The target is a DUF302 domain-containing protein from Gammaproteobacteria, possibly a single domain of a longer chain. The site in question combines helical surface with neighbouring strands and a little loop, and offers a mixture of polar, charged and hydrophobic side chains.

Target sequence: MIYKKQTAKSVTTAFEAMQAAVKAHGFGVLHTYDFKQTLADKGFPLAHGCIVMEVCNPKQASEVLAMDMALNMALPCRVSIYEQDGTTWIGMVPPTEQLSLISGDERIAEAARGVEAAMKEMIDEAA

The binder is a nanobody, with residues numbered sequentially along the chain rather than by an antibody scheme.

Starting nanobody: EVQLVESGGGLVQPGGSLRLSCTTSTSISRVFLMGWYRQAPGKQRELVASIGSDLDTYYADSMKGRFTISRDNARNTVFLEMNNLTTEDTAVYYCNANVIKSGGQLEDYWGQGTQVTVSS

All structures and binding outcomes here come from computation, not measurement. The starting nanobody has no reliably modelled position on the target, and it serves as the current lead until a variant outranks it.

Round 1 makes the swap G104E in CDR3, where the binder's Gly104 has no contacts that can yet be trusted. The swap is predicted to be deleterious and is dropped. The variant cannot be placed with confidence either, so the comparison is uncertain and offers no structural explanation.

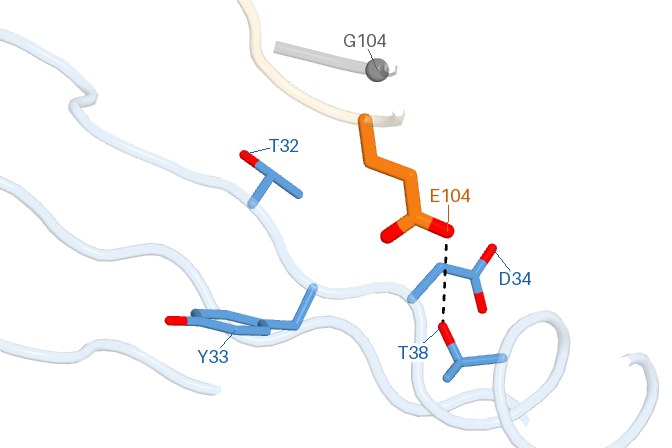
G104E near target Thr32, Tyr33 and Asp34, with the old binder laid onto the new pose; close-ups show old side chains in gray, new ones in orange and target residues in blue. Throughout, dashed lines are the polar contacts of just the one model drawn; only those that persist from model to model count as bonds in the text.

Round 2 tries D56G in CDR2, where Asp56 likewise has no dependable contacts. Predicted affinity rises, and the variant becomes the current lead. The nanobody now settles on the target, with Gly56 grazing target Ser10, Thr12 and Thr13. Glycine contributes little surface, so the likely gain is room for a close approach, or a backbone turn that other residues adopt less easily.

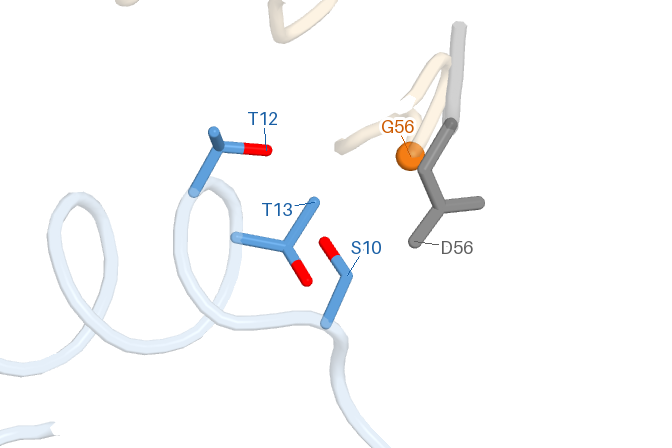
D56G beside target Ser10, Thr12 and Thr13.

Round 3 combines N98W/Q105N in CDR3. Asn98 lightly touches target Phe15, while Gln105 rests against target His31 and hydrogen-bonds to it. The pair is predicted to be neutral and is not kept. Trp98 lies against Phe15 and Gln19, and Asn105 preserves the His31 interactions. Elsewhere, binder Ser50 gains a hydrogen bond to target Glu16 and binder Leu106 reaches target Ile51, but binder Tyr58 leaves Glu16. Gains and losses may simply cancel.

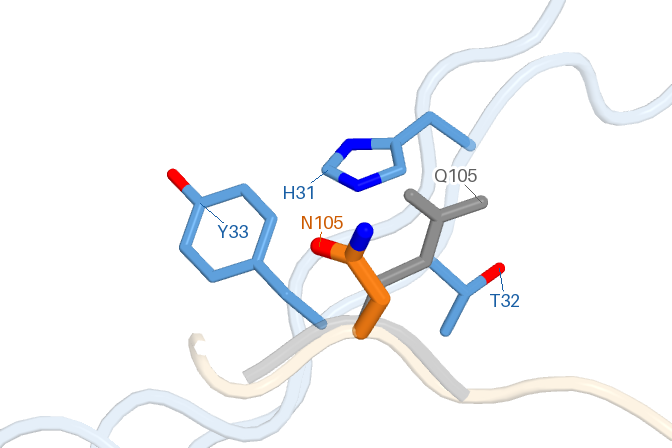
Q105N with target His31, Thr32 and Tyr33.

In round 4, S29F/G56S alters CDR1's Ser29, which has no consistent contact, and Gly56, which skims target Ser10, Thr12 and Thr13. Predicted affinity falls sharply. No credible binding mode remains, and this pair alone cannot show which swap is responsible.

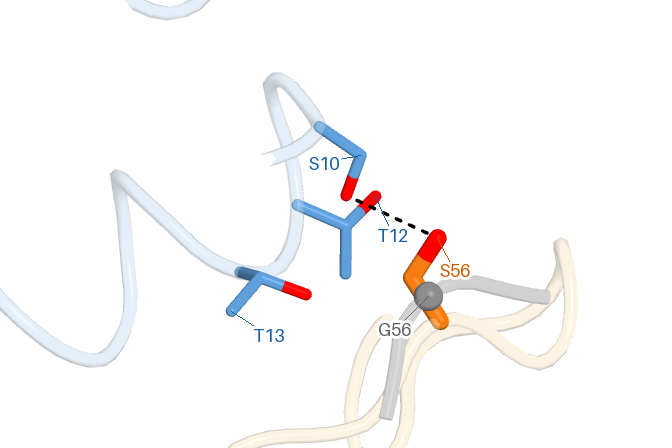
G56S, one of the paired swaps, near target Ser10, Thr12 and Thr13.

Round 5 applies G56S by itself to the same lightly touching glycine. It is predicted to be strongly deleterious, so Gly56 stays. The model again fails to place the nanobody, showing that serine here suffices without S29F. Since both aspartate and serine fare worse than glycine, the position probably lacks room for a side chain or needs glycine's backbone freedom.

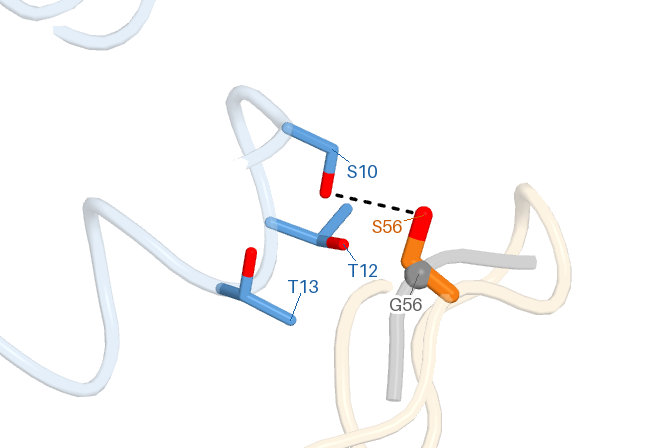
G56S alone, with target Ser10, Thr12 and Thr13.

Round 6 brings I100V/Q105R to CDR3. Ile100 sits against target Asp34 and Gln37, and Gln105 makes its hydrogen-bonded contact with target His31. The combination is predicted to be beneficial, and both swaps enter the current lead. Val100 keeps the same partners with a smaller side chain. Arg105 lacks the hydrogen bond but lies along both His31 and target Tyr33. Its length and flat guanidinium group plausibly suit these rings, although neither swap can be credited separately.

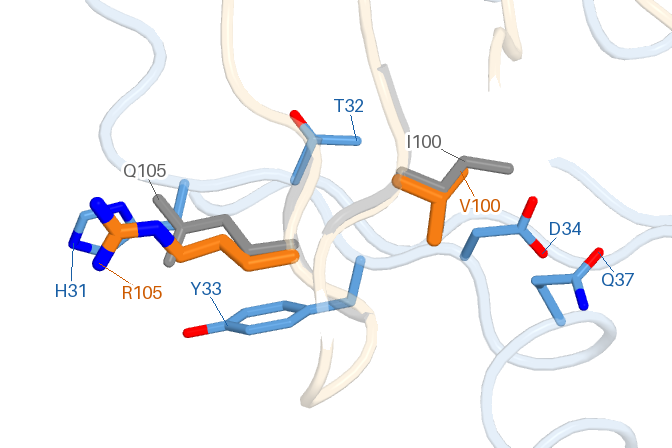
I100V/Q105R with target His31, Tyr33, Asp34 and Gln37.

Round 7 tests G52Q/R105K. In CDR2, Gly52 just reaches target Thr12, while Arg105 covers target His31 and Tyr33. A steep fall in predicted affinity follows, and the complex can no longer be modelled reliably. Glutamine may crowd the helix, or lysine may keep arginine's charge while missing its shape; the two effects are not separated.

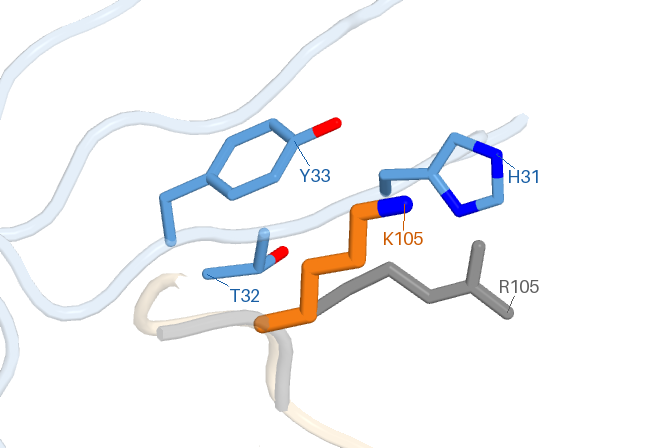
R105K near target His31, Thr32 and Tyr33, with the variant laid onto the earlier design's pose.

Round 8 turns to CDR1 with L33H. The binder's Leu33 nestles against target Phe15 and Glu16. This swap is predicted to be deleterious and is set aside. His33 retains Phe15 but loses Glu16, and new contacts elsewhere, from binder Thr57's backbone to target Thr13 and from binder Tyr58 to target Ala17, do not compensate. A rigid, polar ring probably fits this patch less well than an aliphatic chain.

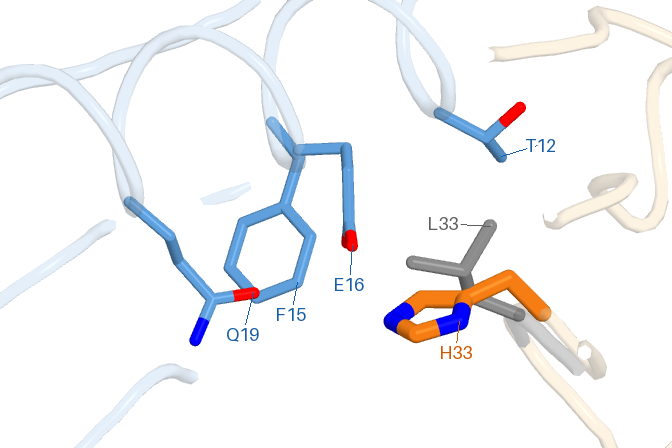
L33H among target Thr12, Phe15, Glu16 and Gln19.

Round 9 replaces the same leucine, in contact with target Phe15 and Glu16, through L33M. Predicted affinity rises, and Met33 joins the current lead. It stretches across target Thr12, Thr13 and Glu16, while binder Asn98 closes on Phe15 and binder Tyr58 gains Ala17. A flexible, unbranched hydrophobic chain seems to follow the helix surface better than leucine or histidine does.

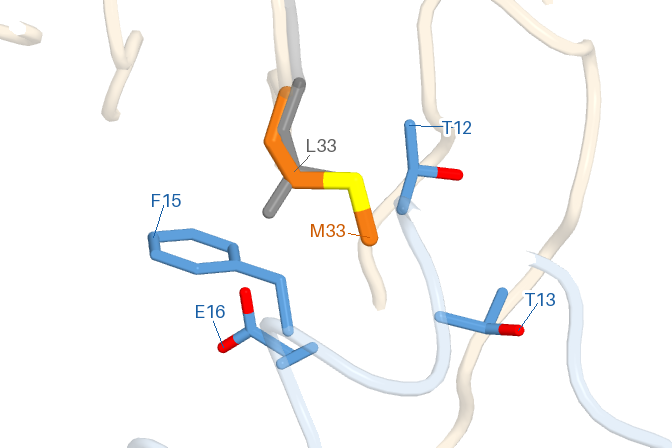
L33M among target Thr12, Thr13, Phe15 and Glu16.

In round 10 the swaps are Y58T/V100S. Tyr58 of CDR2 spans target Thr13, Glu16 and Ala17, and Val100 leans on target Asp34 and Gln37. Together they are predicted to be deleterious, and neither is retained. Thr58 reaches only Glu16, and binder Met33 slips off Thr13 and Glu16. Ser100 still touches Gln37 and hydrogen-bonds to Asp34, and binder Arg105 forms a hydrogen bond to His31. The added polar bonds apparently fail to repay the lost packing.

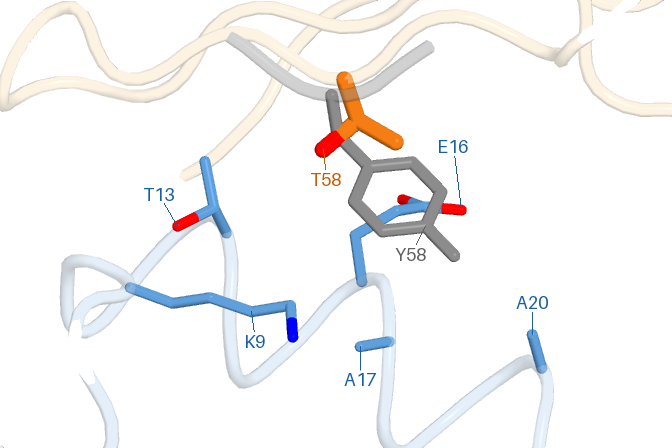
Y58T with target Thr13, Glu16, Ala17 and Ala20.

Round 11 pairs D54S/R105G. Asp54 of CDR2 sits against target Thr12 and hydrogen-bonds to Ser10 and Thr12, including the latter's backbone; Arg105 lies on target His31 and Tyr33. Predicted affinity falls steeply. The variant has no trustworthy placement. Stripping a polar anchor from one side of the site and packing from the other could explain this, but the share of each is unknown.

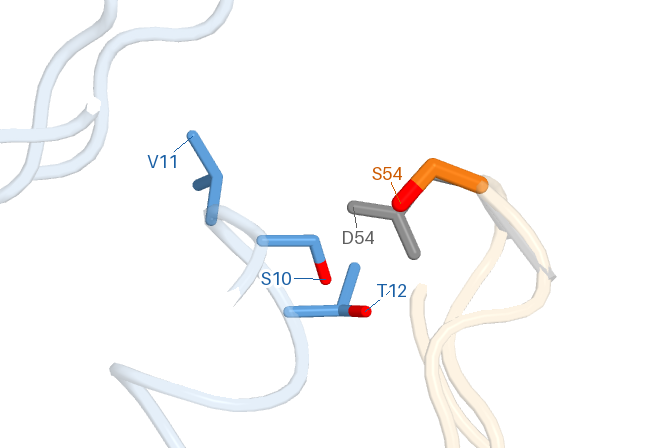
D54S near target Ser10, Val11 and Thr12, with the variant laid onto the earlier design's pose.

Round 12 makes N98K, at the asparagine that adjoins target Phe15. The swap is predicted to be beneficial and is carried forward. Lys98 keeps Phe15 as its partner while the surroundings shift. Binder Ser50 now touches and hydrogen-bonds to target Glu16, and binder Thr57 bonds to target Thr13 through its backbone. Binder Phe32 lets go of Val11, Met33 of Thr13, and Tyr37 of its hydrogen bond to Glu16. Lysine's hydrocarbon stem may suit the phenyl ring, and its charge may complement nearby Glu16, though no salt bridge is modelled.

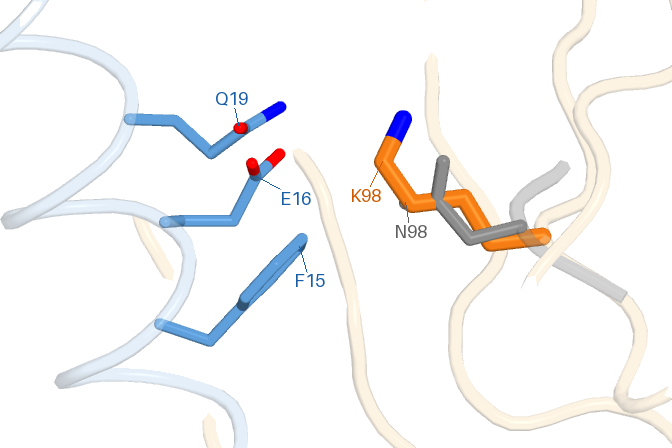
N98K with target Phe15, Glu16 and Gln19.

Round 13 introduces G103I in CDR3, where Gly103 brushes target Tyr33 and Thr38. Predicted affinity falls, so the glycine remains. Ile103 finds no lasting partner on the target. The branched residue may restrict the loop while giving no packing in return.

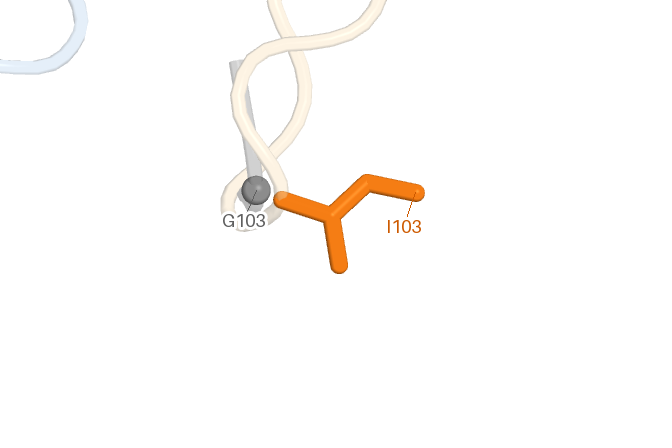
G103I, with no target residue close enough to be drawn.

Round 14 examines D54N/T57I. Asp54 now hydrogen-bonds to target Ser10 and Thr12 and to the backbone of Val11 and Thr12, while Thr57's backbone bonds to target Thr13. The pair is predicted to be strongly deleterious. Asn54 keeps the side-chain bonds and the packing on Thr12 but loses the bonds to the target's backbone, and Ile57 only grazes Thr13. A carboxylate is well suited to the exposed amide groups at the start of a helix, and neutral asparagine is probably a poor substitute, though T57I may also contribute.

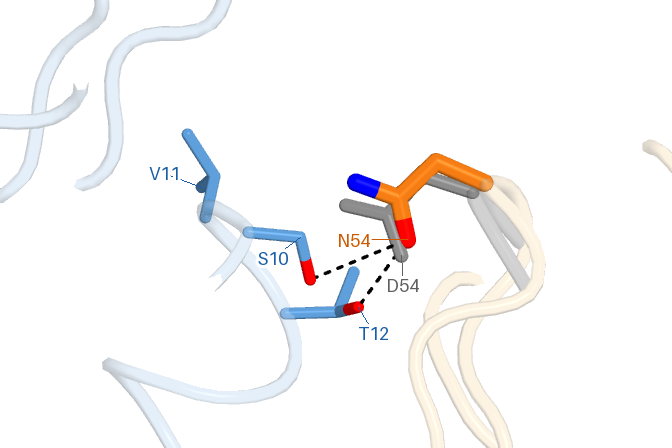
D54N beside target Ser10, Val11 and Thr12.

Round 15 applies F32I/D54T. The binder's Phe32 in CDR1 fits against target Thr12, Phe15 and Ile51, and Asp54 holds its network at target Ser10, Val11 and Thr12. Here predicted affinity drops a long way, and no convincing complex emerges. Isoleucine may underfill the hydrophobic patch and threonine cannot reproduce the carboxylate; either could be enough.

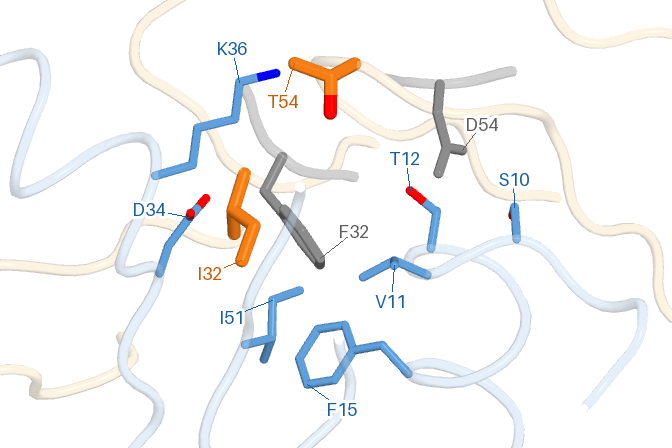
F32I/D54T with target Ser10, Val11, Thr12, Phe15 and Ile51.

Round 16 combines G52Q/L106F. Gly52 has only slight contact with target Thr12. Leu106 of CDR3 presses on target Phe15 and Thr32 and pairs with Thr32 through a main-chain hydrogen bond. The combination is predicted to be severely deleterious, leaving the binding mode unresolved. Phenylalanine might disturb the pairing, but G52Q also featured in round 7's large loss, so L106F cannot be judged from this.

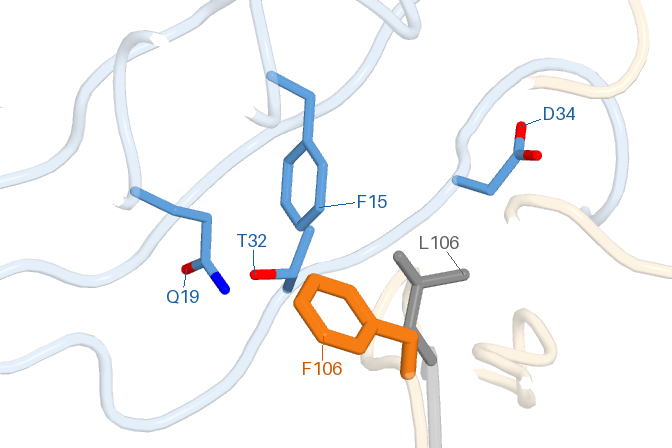
L106F near target Phe15, Gln19, Thr32 and Asp34, with the variant laid onto the earlier design's pose.

Round 17 makes the single swap G52R at that glycine bordering target Thr12. Predicted affinity falls drastically, and the current lead stands. The arginine variant cannot be positioned with confidence. Together with both glutamine-containing variants, this suggests that a long side chain has no room where CDR2 meets the helix.

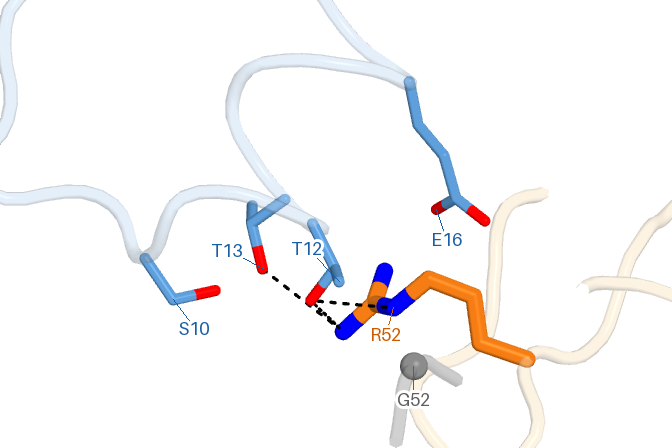
G52R with target Ser10, Thr12, Thr13 and Glu16.

The best design overall is the lead from round 12, carrying L33M/D56G/N98K/I100V/Q105R. It is predicted to bind far better than the start, with a confidently modelled interface.

Final nanobody: EVQLVESGGGLVQPGGSLRLSCTTSTSISRVFMMGWYRQAPGKQRELVASIGSDLGTYYADSMKGRFTISRDNARNTVFLEMNNLTTEDTAVYYCNAKVVKSGGRLEDYWGQGTQVTVSS

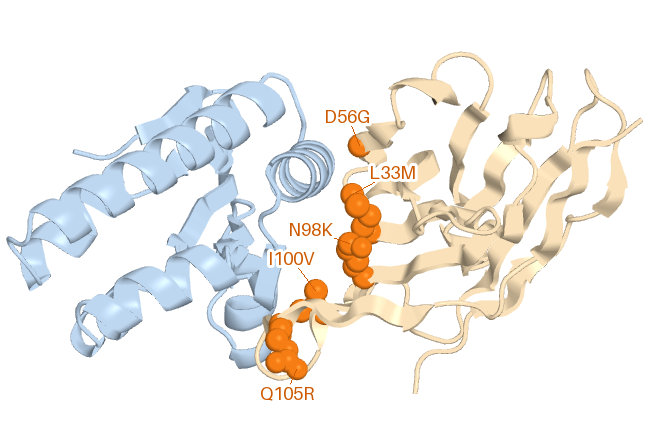
The whole final complex, with the target in pale blue, the binder in pale orange and side chains that differ from the start as orange spheres.

At the start of the target's helix, Ser10 to Thr13, the predictions favor a closely fitting CDR2 with glycine at binder positions 52 and 56 and aspartate at 54. Every variant lacking that aspartate fares much worse, although each carries a second swap. Binder Thr57 adds a backbone bond to Thr13, Ser50 hydrogen-bonds to Glu16, and the broad ring of Tyr58 covers Glu16 and Ala17.

Around target Phe15, they favor hydrocarbon surface: binder Phe32, which also reaches Ile51, a flexible methionine at 33, Leu106, and lysine at 98. Along the target's strand, binder Gly104 and Leu106 pair through their backbones with Asp34 and Thr32. Arginine at 105 lies over target His31 and Tyr33, with a hydrogen bond to His31, and a compact valine at 100 meets Asp34 and Gln37. Binder Arg30 makes a salt bridge to target Asp41, though its importance is untested.

The predictions disfavor side chains at binder position 56, long ones at 52, histidine at 33, isoleucine at 103, and trading packing for small polar residues at 58 and 100 together. A glycine that scarcely touches this target is not necessarily spare room, since its small size may be what lets its neighbours make contact.